Engineer: This site on a DUF86 domain-containing protein mixes greasy helical side chains with exposed acids, so a nanobody has to cover the former without stranding the latter's charges. Both chains are numbered sequentially, with no antibody scheme.

The target sequence is: MNERIRSILEHILEDAKDIIAFSQAVGTLEELRKNSLVKKGVVMSLLNIGELASKLPSEFTGEHSQVPWRSMVGMRNFAAHGYHIMNLEIVWDTAQTAIPELIDFIEDILKKGN

The starting nanobody is: EVQLVESGGGLVQPGGSLRLSCVGSGRNFNSYSMGWYRQAPGQEPEFLARISSLGRTRYADSVKGRFTISRDLAKSTVYLQMDYLKPEDTAVYYCNALLPFTNEEAWGQGTQVTVSS

The predicted pose of the binder on its target:
Amino acid sequence: MNERIRSILEHILEDAKDIIAFSQAVGTLEELRKNSLVKKGVVMSLLNIGELASKLPSEFTGEHSQVPWRSMVGMRNFAAHGYHIMNLEIVWDTAQTAIPELIDFIEDILKKGN
Amino acid sequence: EVQLVESGGGLVQPGGSLRLSCVGSGRNFNSYSMGWYRQAPGQEPEFLARISSLGRTRYADSVKGRFTISRDLAKSTVYLQMDYLKPEDTAVYYCNALLPFTNEEAWGQGTQVTVSS
């Protein structure tokens, strides 16, 4: 695997794991609504994930199409405008279901790519 | 555009069971995270269960152990198996679709569940 791609994937994994830790710290969507610090942490991490995904070559993302790369890149636009316009129900679902799945995919890719 | 149609609601006695179905249509339906919510009159909507496109599930504490969400990707259908029903489970049940990493959301029209002796 290309070292640049590996580095991008490792940073995505780091930000994804941060989202898990942040969401676990509040435990529920209702507590997330009340915690500006955690909301900002999750939003910034989503922004970084989207930015990093945008740097992956199309051949690579095409070979791993089970990952929603295009949606992740698009999320950057919402994250860049801040949490004021984001649907927190969707943010919470992304953190609780999609992020764990992304972590599993990235770890599998890194394991196979040596 | 994702469209959702719920069915399977009805009248059931306490301790009984029902299985709700949500048939989805539209481009990329199988990529959506699917969920069930309910709303009793005068109450805020309540999250019940959610299932990802890959089968990862999560449940509200209020229904964990009694309700089971599942999906059949070939039939574009999501199910909510509800066991040991109680009068407080009486509500309109809604199917919901969310596309992860987006703002795309869709709701069904709802199906009435009434638990009464």

Analyst: The structures are modeled, so every binding effect drawn from them is a prediction. At the start, the binder's CDR3 sets Phe101 among target Leu46, Pro68, Met72 and Ile99. In CDR2, Arg50 and Arg58 form salt bridges with target Asp93, and Arg56 with target Asp104.

Engineer: What do S52G and L54P in CDR2 do, together with T102I in CDR3?

Analyst: Predicted binding is weaker. Binder Ser52 originally hydrogen-bonds to target Glu101, Leu54 lies against target Glu101 and Phe105, and Thr102 grazes target Ser71. The variant has no reliable pose. Proline may constrain the loop, but the edits cannot be separated.

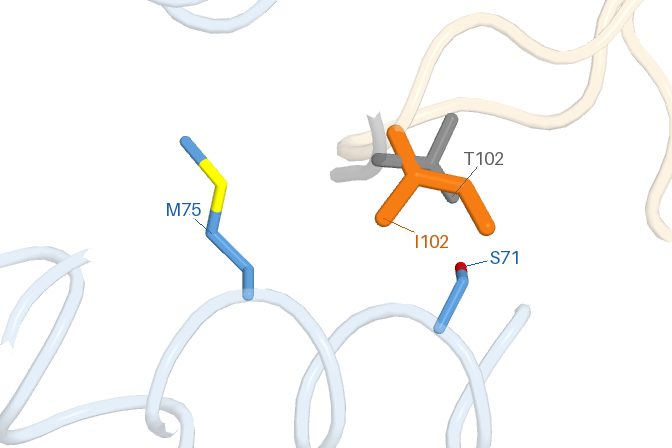
T102I is shown near target Ser71 and Met75, with the old side chain gray, the new one orange and target residues blue. Here and below, any dashes link polar atoms that lie close in one sampled model; only those that persist from model to model count as bonds in the text.

Engineer: And S33N in CDR1, with L54T and R58K?

Analyst: That variant is far inferior by the score, and its placement is uncertain. Binder Ser33 and Arg58 both engage target Asp93 beforehand, so altering two partners of one acid while shrinking Leu54 may be too disruptive.

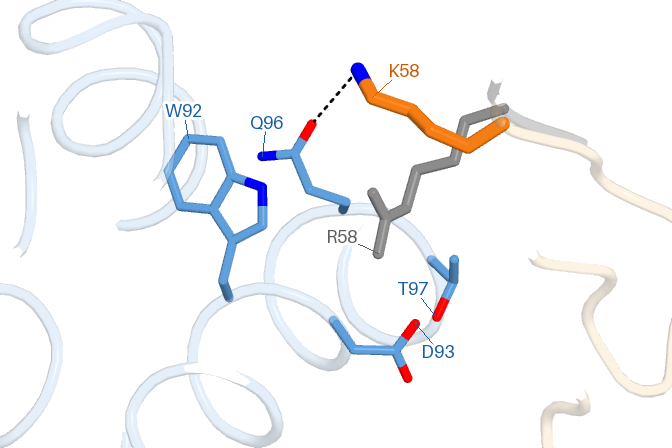
R58K is shown with target Trp92, Asp93, Gln96 and Thr97.

Engineer: What about S52G with L98I and E105Q in CDR3?

Analyst: Predicted binding is stronger, making this the best design so far. Gly52 gives up serine's hydrogen bond, but the backbone at binder positions 54 and 55 now bonds to target Glu101, perhaps because glycine makes room. Ile98 keeps leucine's contacts with target Ile90 and Asp93. Gln105 removes a negative charge near an acidic surface and settles against target Ile90. Any of the three could contribute.

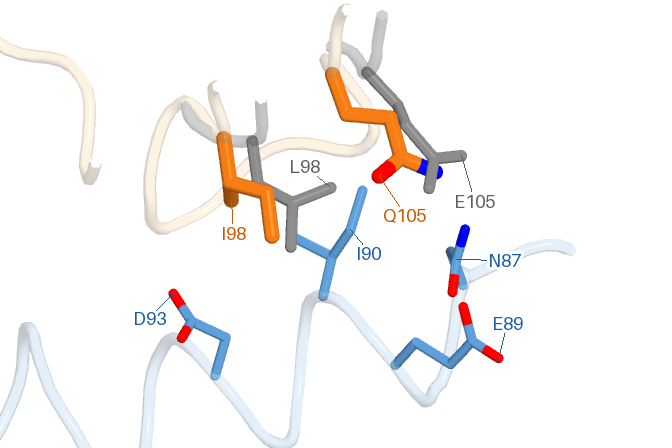
L98I and E105Q are shown with target Asn87, Glu89, Ile90 and Asp93.

Engineer: On that background, how do S33L, L54F and the reversion I98L fare?

Analyst: They are computed to be highly favorable, and all three are carried forward. Leu33 trades a hydrogen bond to target Asp93 for packing across Asp93, Thr97 and Ala98. Phe54 retains the contacts with target Gln66 and Glu101 and also reaches Val67. Position 98 keeps the same partners. Broader nonpolar coverage is a plausible reason, though no edit is isolated.

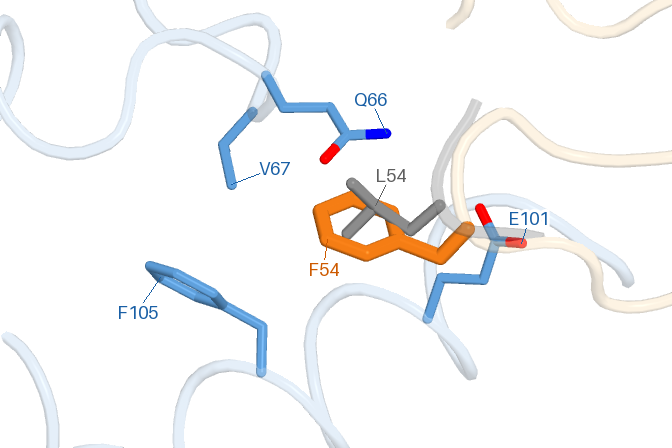
L54F is shown with target Gln66, Val67, Glu101 and Phe105.

Engineer: What follows from S53K and R56K in CDR2?

Analyst: The pair is inferior by the score. Both positions keep their backbone bonds to target Glu101, and Lys56 rests on target Pro100 as arginine does. However, binder Phe54 loses target Val67, Thr102 loses target Ser71, and Asn103 no longer packs against target Met86, suggesting a subtly different fit.

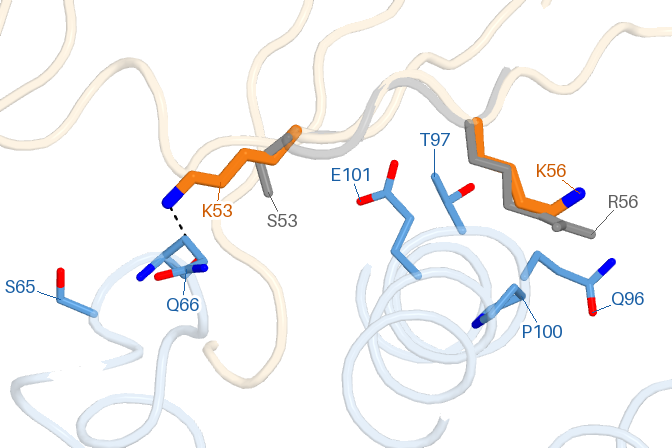
R56K and S53K are shown with target Gln66, Thr97, Pro100 and Glu101.

Engineer: Suppose F54R accompanies S53K and R56K.

Analyst: Predicted binding is much weaker than for the best design so far. Arg54 lies along target Glu101 and Phe105, giving up the ring's contacts with Gln66 and Val67 without forming a salt bridge. Only F54R distinguishes this from the previous variant, so in this setting phenylalanine appears to suit the position better.

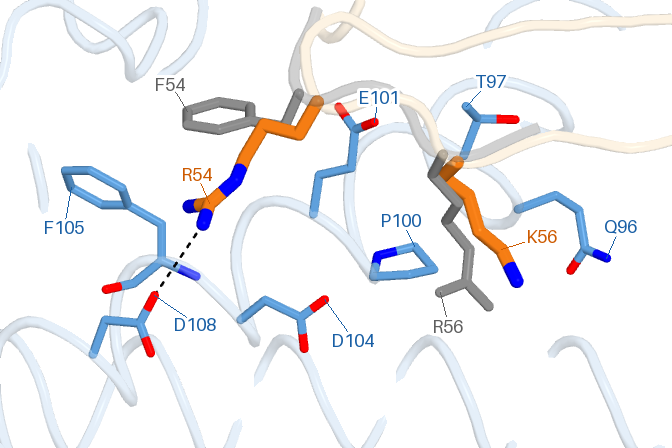
F54R and R56K are shown with target Pro100, Glu101, Asp104 and Phe105.

Engineer: How does R50N with F54I compare?

Analyst: It is computed to be very unfavorable. Asn50 hydrogen-bonds to target Thr97 but forfeits the salt bridge to Asp93, while Ile54 falls short of target Val67. Binder Tyr37, in the framework, gains a hydrogen bond to target Asp93, which apparently does not compensate.

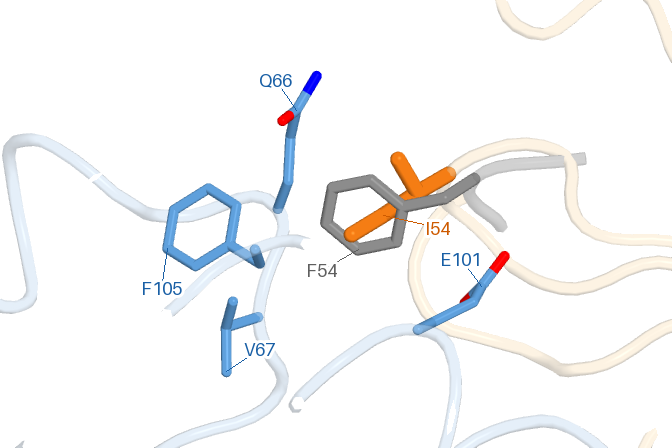
F54I is shown with target Gln66, Val67, Glu101 and Phe105.

Engineer: What happens with R50K, plus L99N and P100H in CDR3?

Analyst: The variant is far inferior by the score, with no dependable pose. Binder Pro100 normally sits on target Thr94 and Ala98, while Leu99 has little contact. Replacing a rigid proline could unsettle neighboring Phe101, and lysine may not reproduce Arg50's pairing with target Asp93.

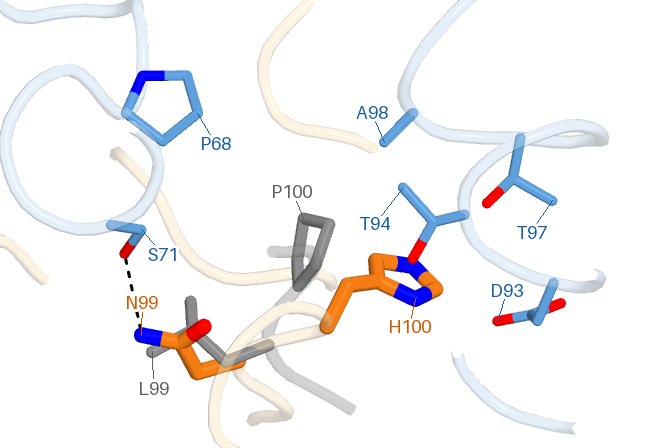
P100H and L99N are shown with target Ser71, Asp93, Thr94 and Ala98.

Engineer: And the combination of S53H, R56L and T102L?

Analyst: Predicted binding is much weaker. Locally, packing grows: His53 leans on target Gln66, Leu56 adds target Thr97, and Leu102 adds target Gly74. But binder Leu33 leaves target Asp93, and Asn103 loses target Met86 and its bond to the Ile85 backbone. The local gains may come at the expense of the wider fit.

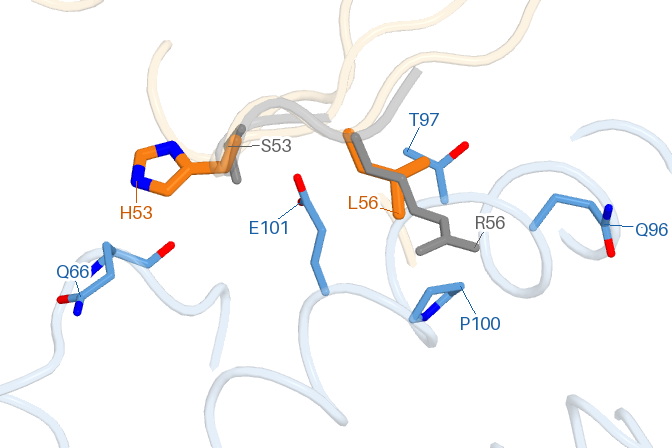
R56L and S53H are shown with target Gln66, Thr97, Pro100 and Glu101.

Engineer: Where do G52R, L98Y and Q105M lead?

Analyst: They are computed to be strongly unfavorable, and the binder cannot be placed with confidence. Beforehand, Gly52 just brushes target Thr97 and Glu101, while Leu98 and Gln105 share target Ile90. Arginine and tyrosine add considerable bulk, so crowding is one possibility.

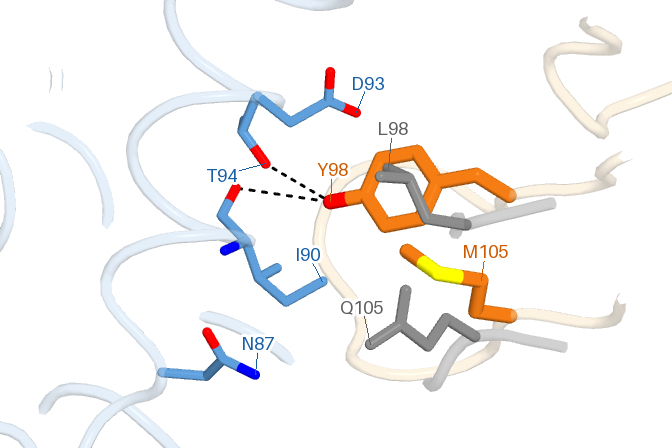
L98Y and Q105M are shown with target Asn87, Ile90, Asp93 and Thr94.

Engineer: What about restoring serine with G52S, alongside F54K?

Analyst: The result is far inferior by the score. Ser52 regains its hydrogen bond to target Glu101, but the backbone bonds from binder positions 53 and 54 to that residue disappear. Lys54 abandons target Gln66 and Val67, and binder Leu33 loses target Asp93 and Ala98. This fits the idea that glycine lets CDR2 sit closer, although lysine could also be responsible.

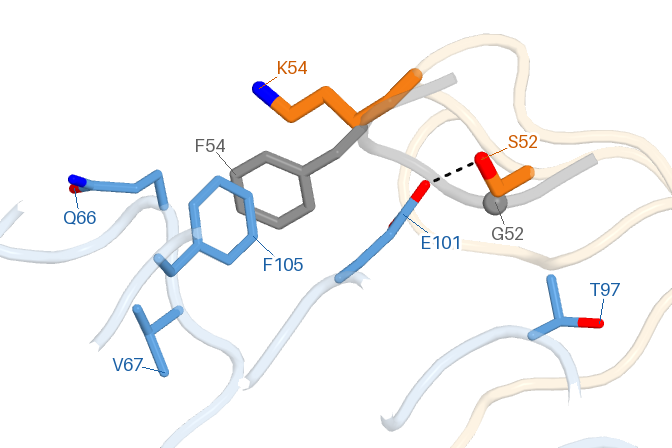
F54K and G52S are shown with target Gln66, Val67, Glu101 and Phe105.

Engineer: How do R50E and L98E behave?

Analyst: Predicted binding is far weaker, and no trustworthy pose emerges. Binder Arg50 and Leu98 both contact target Asp93, so glutamates there would probably replace a salt bridge and nonpolar packing with charge repulsion.

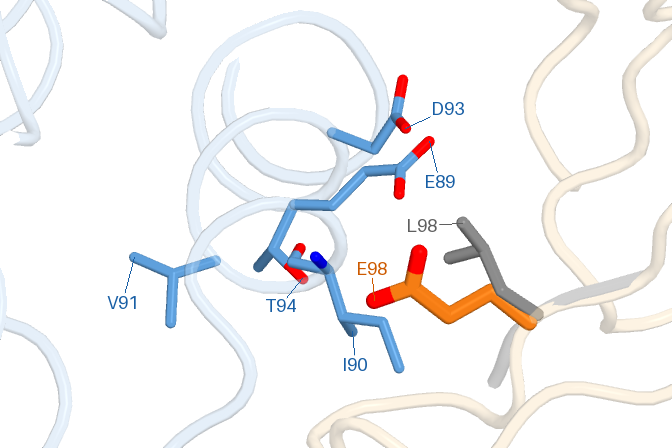
L98E is shown with target Glu89, Ile90 and Asp93, with the variant laid onto the earlier design's pose.

Engineer: And G52N paired with F54V?

Analyst: That is computed to be very unfavorable, again without a settled pose. Asparagine may crowd the space that Gly52 leaves beside target Thr97 and Glu101, and valine is probably too short to cover target Gln66 and Val67 as Phe54 does.

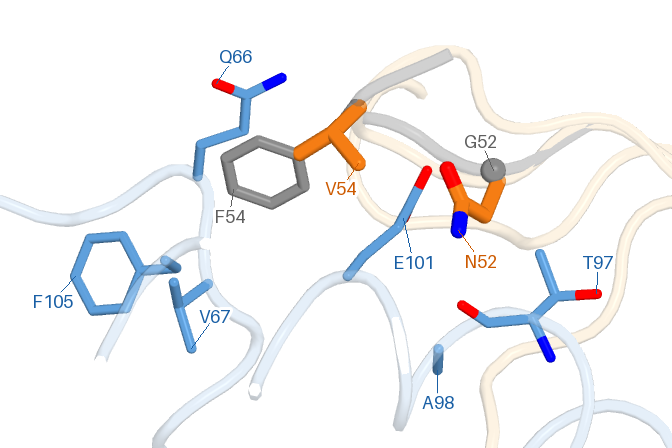
F54V and G52N are shown with target Gln66, Val67, Thr97 and Glu101, with the variant overlaid on the earlier design's pose.

Engineer: What does enlarging CDR2 with G52H, S53Y and G55R do?

Analyst: It is far inferior by the score. His52 presses on target Thr97 and Glu101, Tyr53 spreads over target Gln66, Val67 and Pro68, and Arg55 forms a salt bridge with target Asp104. Yet the pose shifts, and binder Leu33 loses target Asp93, Thr97 and Ala98. The added bulk seems to displace useful packing.

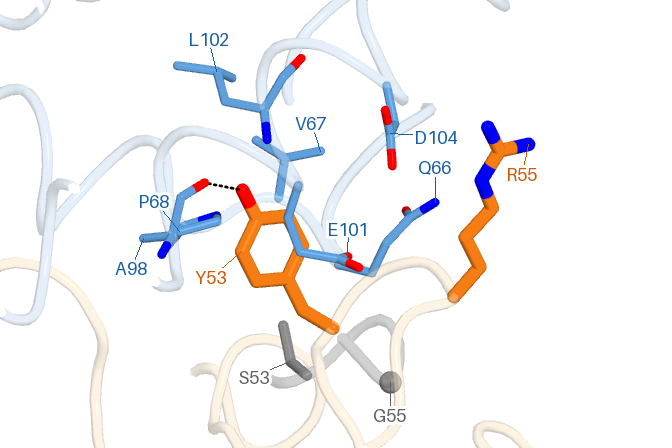
S53Y and G55R are shown with target Gln66, Val67, Pro68, Glu101 and Asp104.

Engineer: How about M34L in CDR1 with L98M?

Analyst: This variant is superior by the score and becomes the best design so far. Met98 keeps leucine's contacts with target Ile90 and Asp93 and extends to Glu89, plausibly because its chain is longer and more flexible. Binder position 34 has no consistent target contact before or after, so contacts cannot explain any share it has.

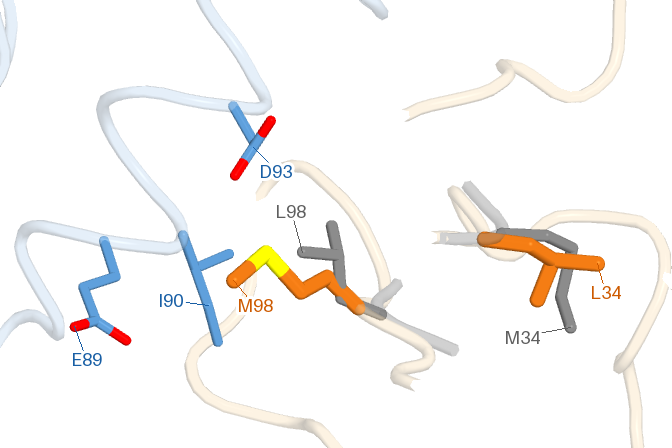
L98M and M34L are shown in a close-up with target Glu89, Ile90 and Asp93.

Engineer: From there, what do S53K and T102V do?

Analyst: Predicted binding is much weaker. Lys53 adds packing and a hydrogen bond at target Gln66, and Val102 touches target Ser71 as threonine does. Binder Met98 loses target Glu89, and binder Pro100 loses target Thr94, although Tyr37 gains a bond to target Glu89. These changes only partly explain so large a drop.

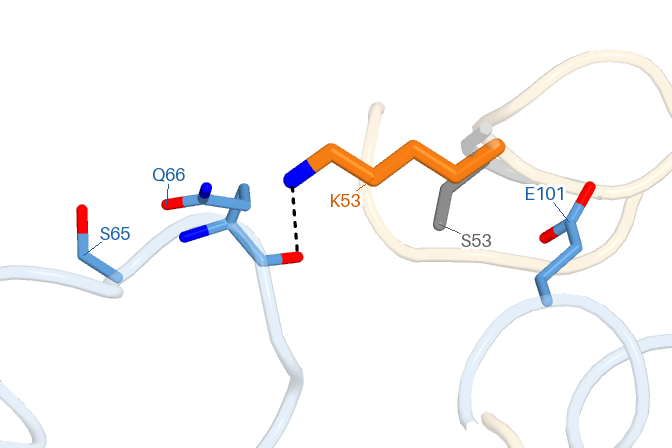
S53K is shown with target Ser65, Gln66 and Glu101.

Engineer: Which design comes out best overall?

Analyst: The one carrying S33L, M34L, S52G, L54F, L98M and E105Q. It is far superior to the start by the score, and its interface is modeled with confidence.

Its sequence is: EVQLVESGGGLVQPGGSLRLSCVGSGRNFNSYLLGWYRQAPGQEPEFLARIGSFGRTRYADSVKGRFTISRDLAKSTVYLQMDYLKPEDTAVYYCNAMLPFTNEQAWGQGTQVTVSS

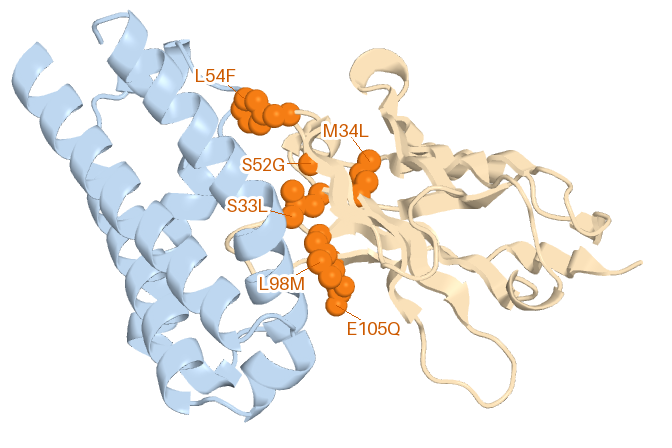
The whole final complex is shown with the target pale blue, the binder pale orange and side chains that differ from the start as orange spheres.

Engineer: What does this target want from a binder?

Analyst: The predictions favor nonpolar packing around well-paired acids. Binder Phe101, never edited, sits among target Leu46, Pro68, Met72, Met75 and Ile99, with binder Pro100 and Asn103 making further CDR3 contacts. Arg50 and Arg58 supply positive charge to target Asp93. Leucine at 33 covers target Thr97 and Ala98, while methionine at 98 and neutral glutamine at 105 meet target Ile90. In CDR2, the favored arrangement is small residues at 52, 53 and 55, backbone bonds to target Glu101, and an aromatic ring at 54 reaching target Gln66 and Val67.

The predictions argue against acids beside target Asp93, charged or shorter replacements for binder Phe54, and bulk at 52 or 53, even when it adds contacts. Because the edits come in groups, these preferences are better supported in combination than individually.